Side-chain swaps in an antibody Fv against elongation factor Tu

The target is elongation factor Tu from Pelagibius, possibly a single domain of it: MPQPTPDIEAEIRFLPTEEGGKNIPCRSGYFPNHDFGLPGSLNDARHSFPDVEEVRPGDTVRSEMTFLAPELQRGRLYEGFDFTVQEGNWIVGYGRVTKVLNPDLLQPVG

The starting Fv has these heavy-chain and light-chain variable domains: VH: EVQLEQSGAELMKPGASVKISCKATGYPIIVSNVEWIKQRPGHSLEWIGEIKPLLGRKYYNEKVKGKVTFTADASSNTAYMQLSSLTSEDSAVYYCARFVPPDGYWGQGTTLTVSS VL: DIELTQSPATLSVTPGDSVSLSCRASQSVDSYLHWYQQKSHESPRLLIKYVSESLSGIPSRFSGSGSGTDFTLSINSVETEDFGVYFCQQDYDNTVTFGGGTKLDIK

Residues are numbered sequentially along each chain, not by an antibody convention. All structures and binding outcomes here are computed predictions, and none comes from an assay.

The site spans target strands carrying Asp35, Thr84, Gln86, Trp90, Ile91 and Tyr94, and loops carrying Glu19, Gly37 to Leu42, and Asn89. At the start, CDR-H2 lies against the target's Asp35 and Tyr94, CDR-L3 reaches its Gly40 loop, and both chains meet around its Asn89. Each variant is built on, and compared with, the best design so far, called the reference.

1. Scoring of heavy-chain p.Val31Leu/p.Gly104Ser plus light-chain p.Asp93Thr predicts binding above that of the starting reference. In CDR-H1, Val31 packs against target Leu15. The longer leucine reaches target Glu19 instead, a contact that heavy-chain Pro28 gives up, and keeps the backbone hydrogen bond to target Tyr94. Heavy-chain position 104 has no steady contact either way. Light-chain position 93 only grazes the target, although neighbouring Asn94 gains a hydrogen bond to the target's Gly40 backbone. No single swap can be credited, and all three pass into the new reference.

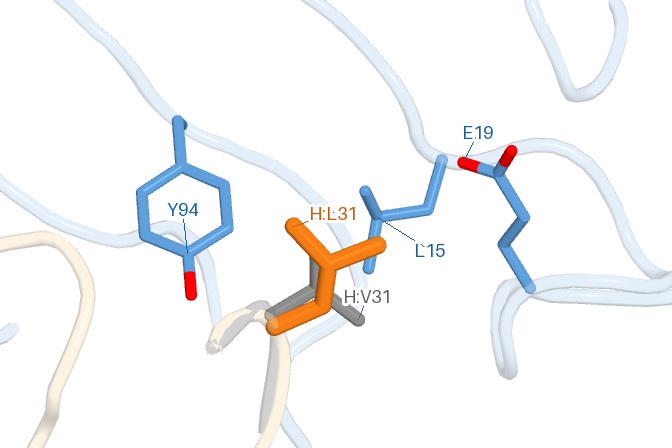
Heavy-chain p.Val31Leu beside target Leu15, Glu19 and Tyr94, with the old side chain gray, the new one orange and the target's residues blue. Throughout, dashed lines are the polar contacts of just the one model drawn; the discussion ignores those that don't recur across predictions.

2. Predicted affinity for heavy-chain p.Glu35Arg/p.Phe99Leu plus light-chain p.Thr93Val falls sharply. Heavy-chain Glu35 in CDR-H1 hydrogen-bonds to target Asn89, and Phe99 in CDR-H3 packs against it. Arginine bonds to both the side chain and the backbone of that asparagine, but the smaller Leu99 loses touch, and heavy-chain Glu50 loses its own bond to it. Light-chain Val93 remains peripheral. A long, positive side chain may upset the arrangement around target Asn89 even while making bonds of its own. The reference stays.

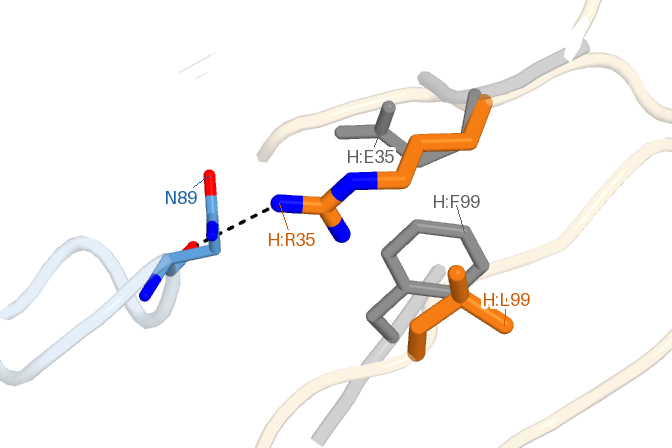
Heavy-chain p.Glu35Arg/p.Phe99Leu around target Asn89.

3. With heavy-chain p.Ser32Arg/p.Phe99Asn/p.Val100Arg in place, the binder is predicted to underperform the reference by a wide margin. In the reference, heavy-chain Ser32 skims target Ile91 and Tyr94, Phe99 rests on target Asn89, and Val100 skims target Trp90. The variant yields no reliable model of the complex, so its contacts cannot explain the result. Two bulky, charged arginines may simply not fit. The swaps are dropped.

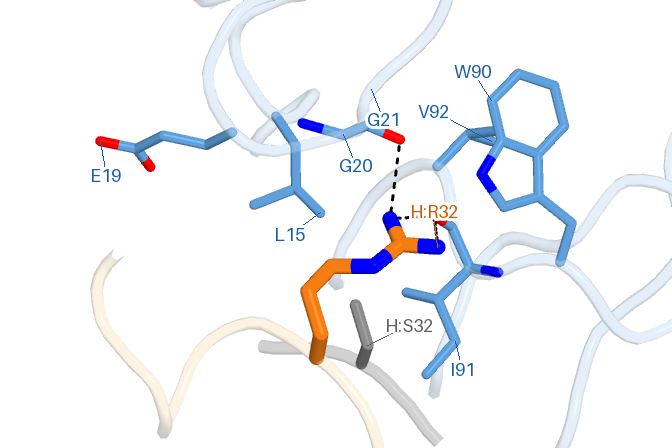
Heavy-chain p.Ser32Arg with nearby target residues, including Glu19, Trp90 and Ile91.

4. The variant with heavy-chain p.Glu35Phe/p.Tyr59Trp plus light-chain p.Tyr50Gly is predicted to bind far less avidly than the reference. Heavy-chain Phe35 touches target Asn89 but cannot hydrogen-bond to it, and heavy-chain Glu50 again loses its bond. In CDR-L2, glycine removes the tyrosine's bond to the target's Glu87 backbone. In CDR-H2, Trp59 keeps the bond to target Asp35 and adds packing on target Leu38. The polar losses plausibly outweigh that extra surface, and nothing is kept.

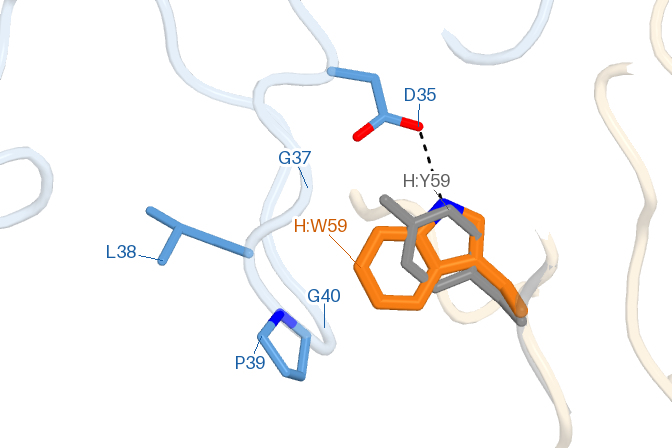
Heavy-chain p.Tyr59Trp beside target Asp35 and the stretch from Gly37 to Gly40.

5. Scoring of heavy-chain p.Arg57Tyr/p.Tyr59Arg plus light-chain p.Thr93Gln puts predicted binding far below the reference. Arg57 in CDR-H2 normally forms a salt bridge with target Asp35 and bonds to the backbone of target Asp35 and Asp82. Heavy-chain Tyr59 also bonds to that Asp35, while light-chain Thr93 is marginal. No dependable docking emerges for the variant, so the cause is uncertain, but an arginine two positions along may be unable to reproduce the original geometry. The reference is unchanged.

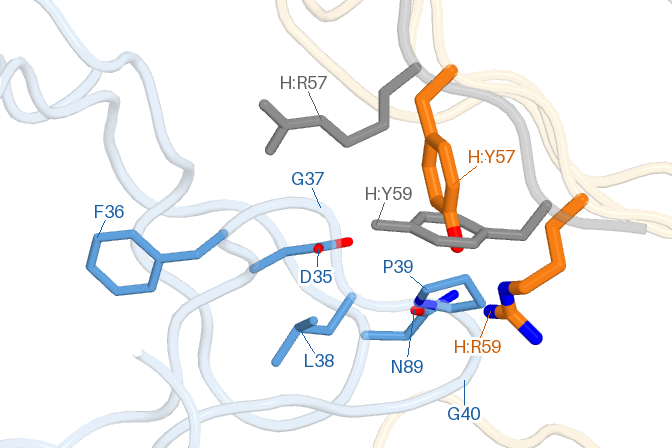
Heavy-chain p.Arg57Tyr/p.Tyr59Arg with target residues Asp35 to Gly40 and Asn89.

6. Predicted affinity for light-chain p.Asp91Ser/p.Val96Thr goes down. Asp91 in CDR-L3 packs on target Gly88 and Asn89 and hydrogen-bonds to the latter's backbone. The shorter serine keeps the packing but not the bond, and heavy-chain Glu35 also loses its bond to target Asn89. Light-chain position 96 only brushes the target with either side chain. A loosened hold on the asparagine is a plausible cause, and both swaps are set aside.

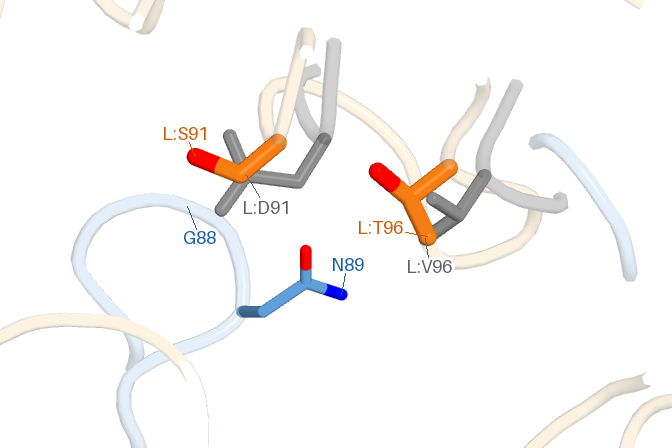
Light-chain p.Asp91Ser/p.Val96Thr next to target Gly88 and Asn89.

7. With light-chain p.Asp91Ser alone, the binder is expected to underperform the reference. The bond to the target's Asn89 backbone disappears again, along with packing on target Gly88. Heavy-chain Asn33 and Phe99 also stop packing on the asparagine. This swap is therefore costly by itself, probably because the carboxylate has the reach and hydrogen-bonding geometry this loop needs. Light-chain Asp91 stays.

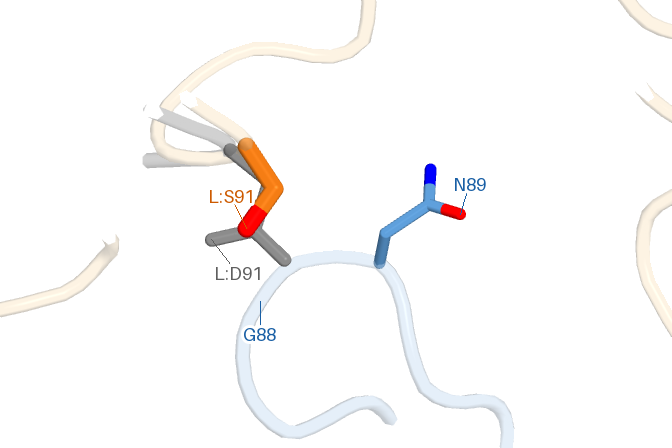
Light-chain p.Asp91Ser next to target Gly88 and Asn89.

8. The variant with heavy-chain p.Tyr59Phe plus light-chain p.Asn94Gln is predicted to bind less avidly than the reference. Heavy-chain Phe59 preserves the ring's packing but lacks the hydroxyl that bonds to target Asp35. In CDR-L3, Asn94 bonds to the backbone of target Leu38, Gly40 and Ser41, whereas the longer glutamine gives up those bonds for one to target Asp35. Either swap, or their combination, could be responsible. Neither is kept.

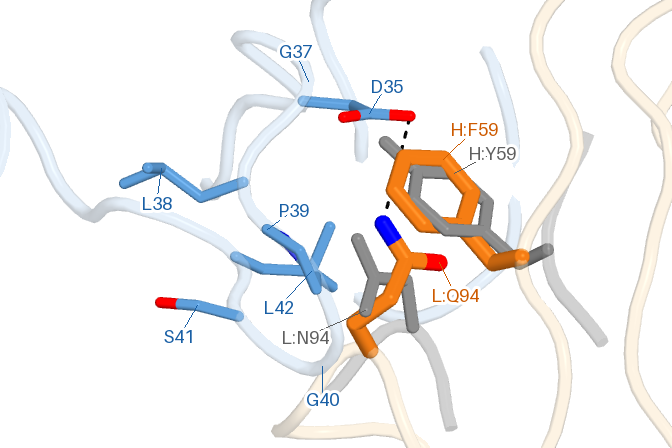
Light-chain p.Asn94Gln and heavy-chain p.Tyr59Phe beside target Asp35 and Gly37 to Leu42.

9. Scoring of heavy-chain p.Leu54Thr plus light-chain p.Tyr50Met predicts binding below the reference. In CDR-H2, Thr54 still packs on target Tyr94, though threonine offers less nonpolar surface than leucine. Light-chain Met50 has no hydroxyl for the target's Glu87 backbone and makes no steady contact. That lost bond is the more visible cost, but the swaps are not tested separately. The reference holds.

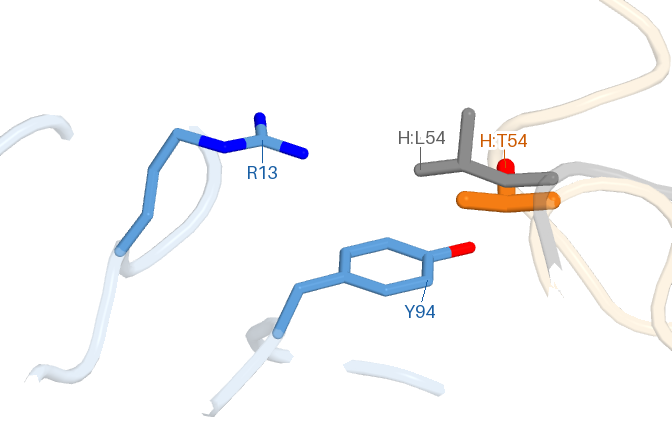
Heavy-chain p.Leu54Thr near target Arg13 and Tyr94.

10. Predicted affinity for light-chain p.Asn94Gln alone stays about the same. Glutamine gives up the bonds to the backbone of target Leu38 and Ser41, but bonds to target Asp35 and holds target Gly40 backbone to backbone. The exchange appears roughly even, which suggests that the drop in variant 8 involves heavy-chain p.Tyr59Phe, alone or in combination. The reference keeps its asparagine.

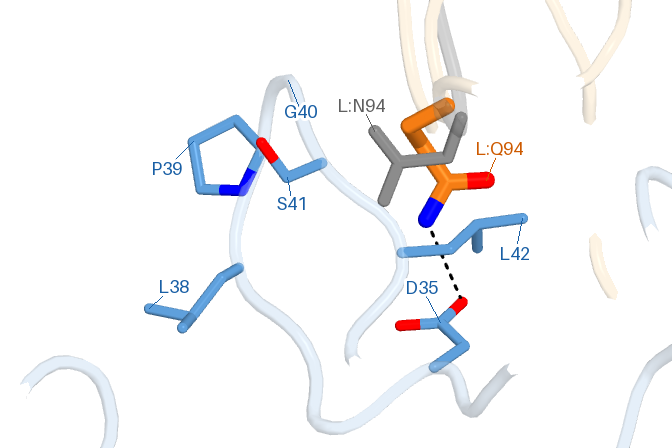
Light-chain p.Asn94Gln beside target Asp35 and Leu38 to Leu42.

11. With heavy-chain p.Pro101Gly in place, the binder is predicted to outperform the reference. Pro101 in CDR-H3 packs on target Trp90, which glycine hardly reaches. However, neighbouring heavy-chain Pro102 now packs on both target Trp90 and Gly20, while heavy-chain Asn33 and Phe99 ease off target Asn89. Glycine's backbone freedom probably lets the loop settle so that the next residue makes the contact. This variant becomes the reference.

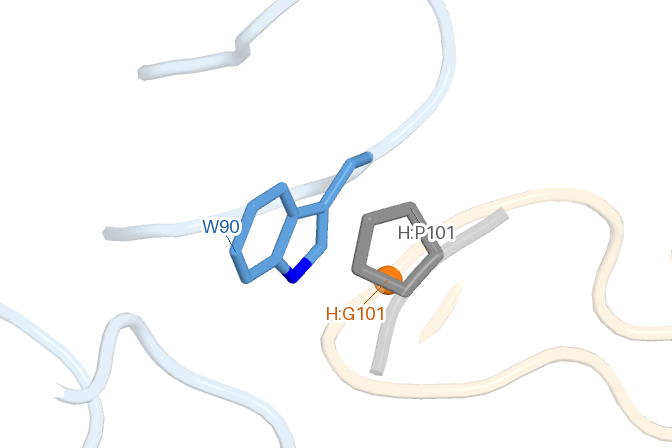
Heavy-chain p.Pro101Gly beside target Trp90.

12. The variant with heavy-chain p.Phe99Gly/p.Pro102Arg plus light-chain p.Tyr92Phe is expected to bind less avidly than the reference. Heavy-chain Arg102 still lies on target Trp90 but loses the proline's contact with target Gly20. Heavy-chain position 99 and light-chain position 92 in CDR-L3 only graze the target, before and after. Removing a proline and adding a glycine may leave CDR-H3 too mobile, though the contacts cannot show this. The swaps are discarded.

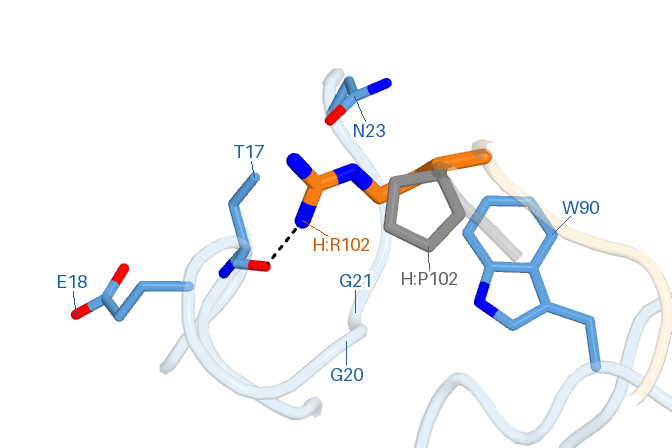
Heavy-chain p.Pro102Arg among target residues including Gly20, Asn23 and Trp90.

13. Scoring of heavy-chain p.Ser32Asn/p.Tyr59Leu places predicted binding above the reference. In CDR-H1, Ser32 makes only glancing contacts, whereas the longer Asn32 hydrogen-bonds to the target's Glu19 backbone. Heavy-chain Leu59 keeps the packing on target Pro39 but lets go of target Asp35, and heavy-chain Arg57 loses its salt bridge there. Light-chain Asn94 picks up a bond to that aspartate, and heavy-chain Phe99 returns to target Asn89. The tyrosine's bond is thus dispensable in this setting, and the contacts do not settle why variant 8 fares differently. Both swaps enter the reference, their separate contributions unknown.

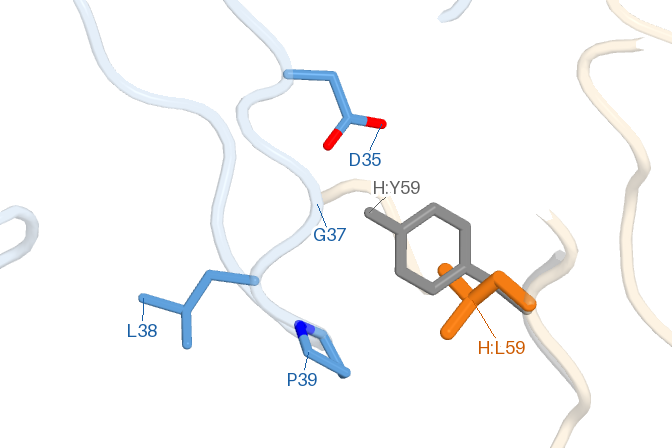
Heavy-chain p.Tyr59Leu beside target Asp35, Gly37, Leu38 and Pro39.

14. Predicted affinity for heavy-chain p.Lys52Leu/p.Pro102Val drops steeply. Lys52 in CDR-H2 forms a salt bridge with target Asp35, bonds to target Gln86 and packs along target Thr84 and Ile91. Leucine offers only packing, on target Ile91 and Tyr94. Heavy-chain Val102 keeps target Trp90 but trades target Gly20 for Asn23. Heavy-chain Arg57 regains its salt bridge, apparently without compensating. Loss of the lysine's charged tip is the likeliest cause, and the reference stands.

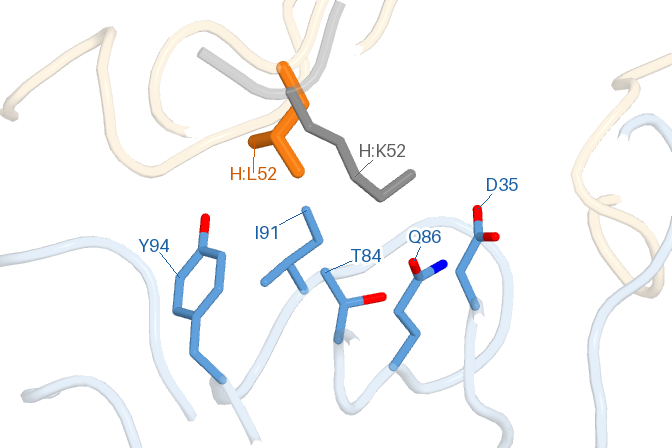
Heavy-chain p.Lys52Leu among target Asp35, Thr84, Gln86, Ile91 and Tyr94.

15. With heavy-chain p.Lys52Val plus light-chain p.Asp91Met in place, the binder is expected to fall far short of the reference. Heavy-chain Val52 packs on target Ile91 and Tyr94 but makes neither of the lysine's polar contacts. Light-chain Met91 touches target Asn89 without bonding to its backbone, and heavy-chain Glu50 loses its bond there too. Both swaps put nonpolar side chains against polar partners, probably leaving those partners unsatisfied. Neither is adopted.

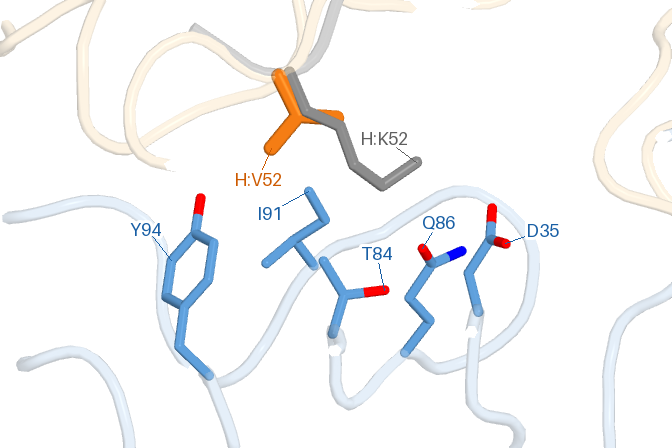
Heavy-chain p.Lys52Val among target Asp35, Thr84, Gln86, Ile91 and Tyr94.

The best design overall is variant 13, which carries heavy-chain p.Val31Leu/p.Ser32Asn/p.Tyr59Leu/p.Pro101Gly/p.Gly104Ser plus light-chain p.Asp93Thr. Its interface is modelled with confidence, and it is predicted to bind far better than the starting Fv.

Its sequence is: VH: EVQLEQSGAELMKPGASVKISCKATGYPIILNNVEWIKQRPGHSLEWIGEIKPLLGRKLYNEKVKGKVTFTADASSNTAYMQLSSLTSEDSAVYYCARFVGPDSYWGQGTTLTVSS VL: DIELTQSPATLSVTPGDSVSLSCRASQSVDSYLHWYQQKSHESPRLLIKYVSESLSGIPSRFSGSGSGTDFTLSINSVETEDFGVYFCQQDYTNTVTFGGGTKLDIK

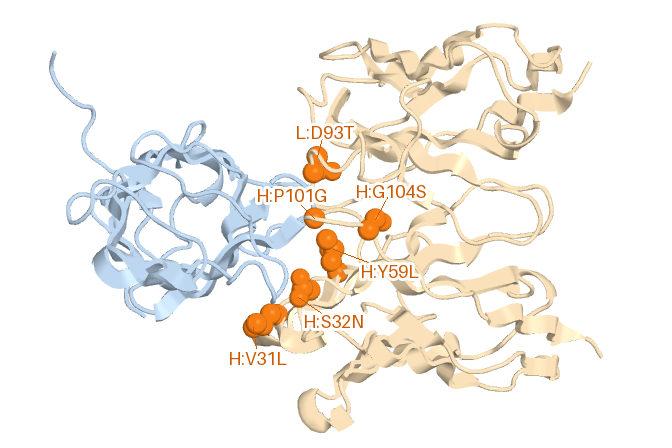
The whole final complex, with the target pale blue, the binder pale orange and the side chains that differ from the start as orange spheres.

The predictions favor a binder that keeps two polar centres intact. Target Asn89 takes hydrogen bonds from heavy-chain Asn33, Glu35 and Glu50 and light-chain Asp91, with the ring of heavy-chain Phe99 alongside. Target Asp35 pairs with the positive tip of heavy-chain Lys52, which also reaches target Gln86, while heavy-chain Arg57 holds the nearby target backbone. Beside these centres, the models favor tyrosine at light-chain 50 for the target's Glu87 backbone and an amide side chain at light-chain 94 for its Gly40 loop.

The predicted gains come from the edges: leucine and asparagine at heavy-chain 31 and 32 near target Glu19, leucine at heavy-chain 59 on target Pro39, and glycine at heavy-chain 101 so that Pro102 meets target Trp90. Of these, only the glycine is tested alone. The predictions argue against shortening light-chain Asp91 to serine and, on the evidence of combined swaps, against nonpolar replacements in either polar centre or new arginines in CDR-H1 and CDR-H3.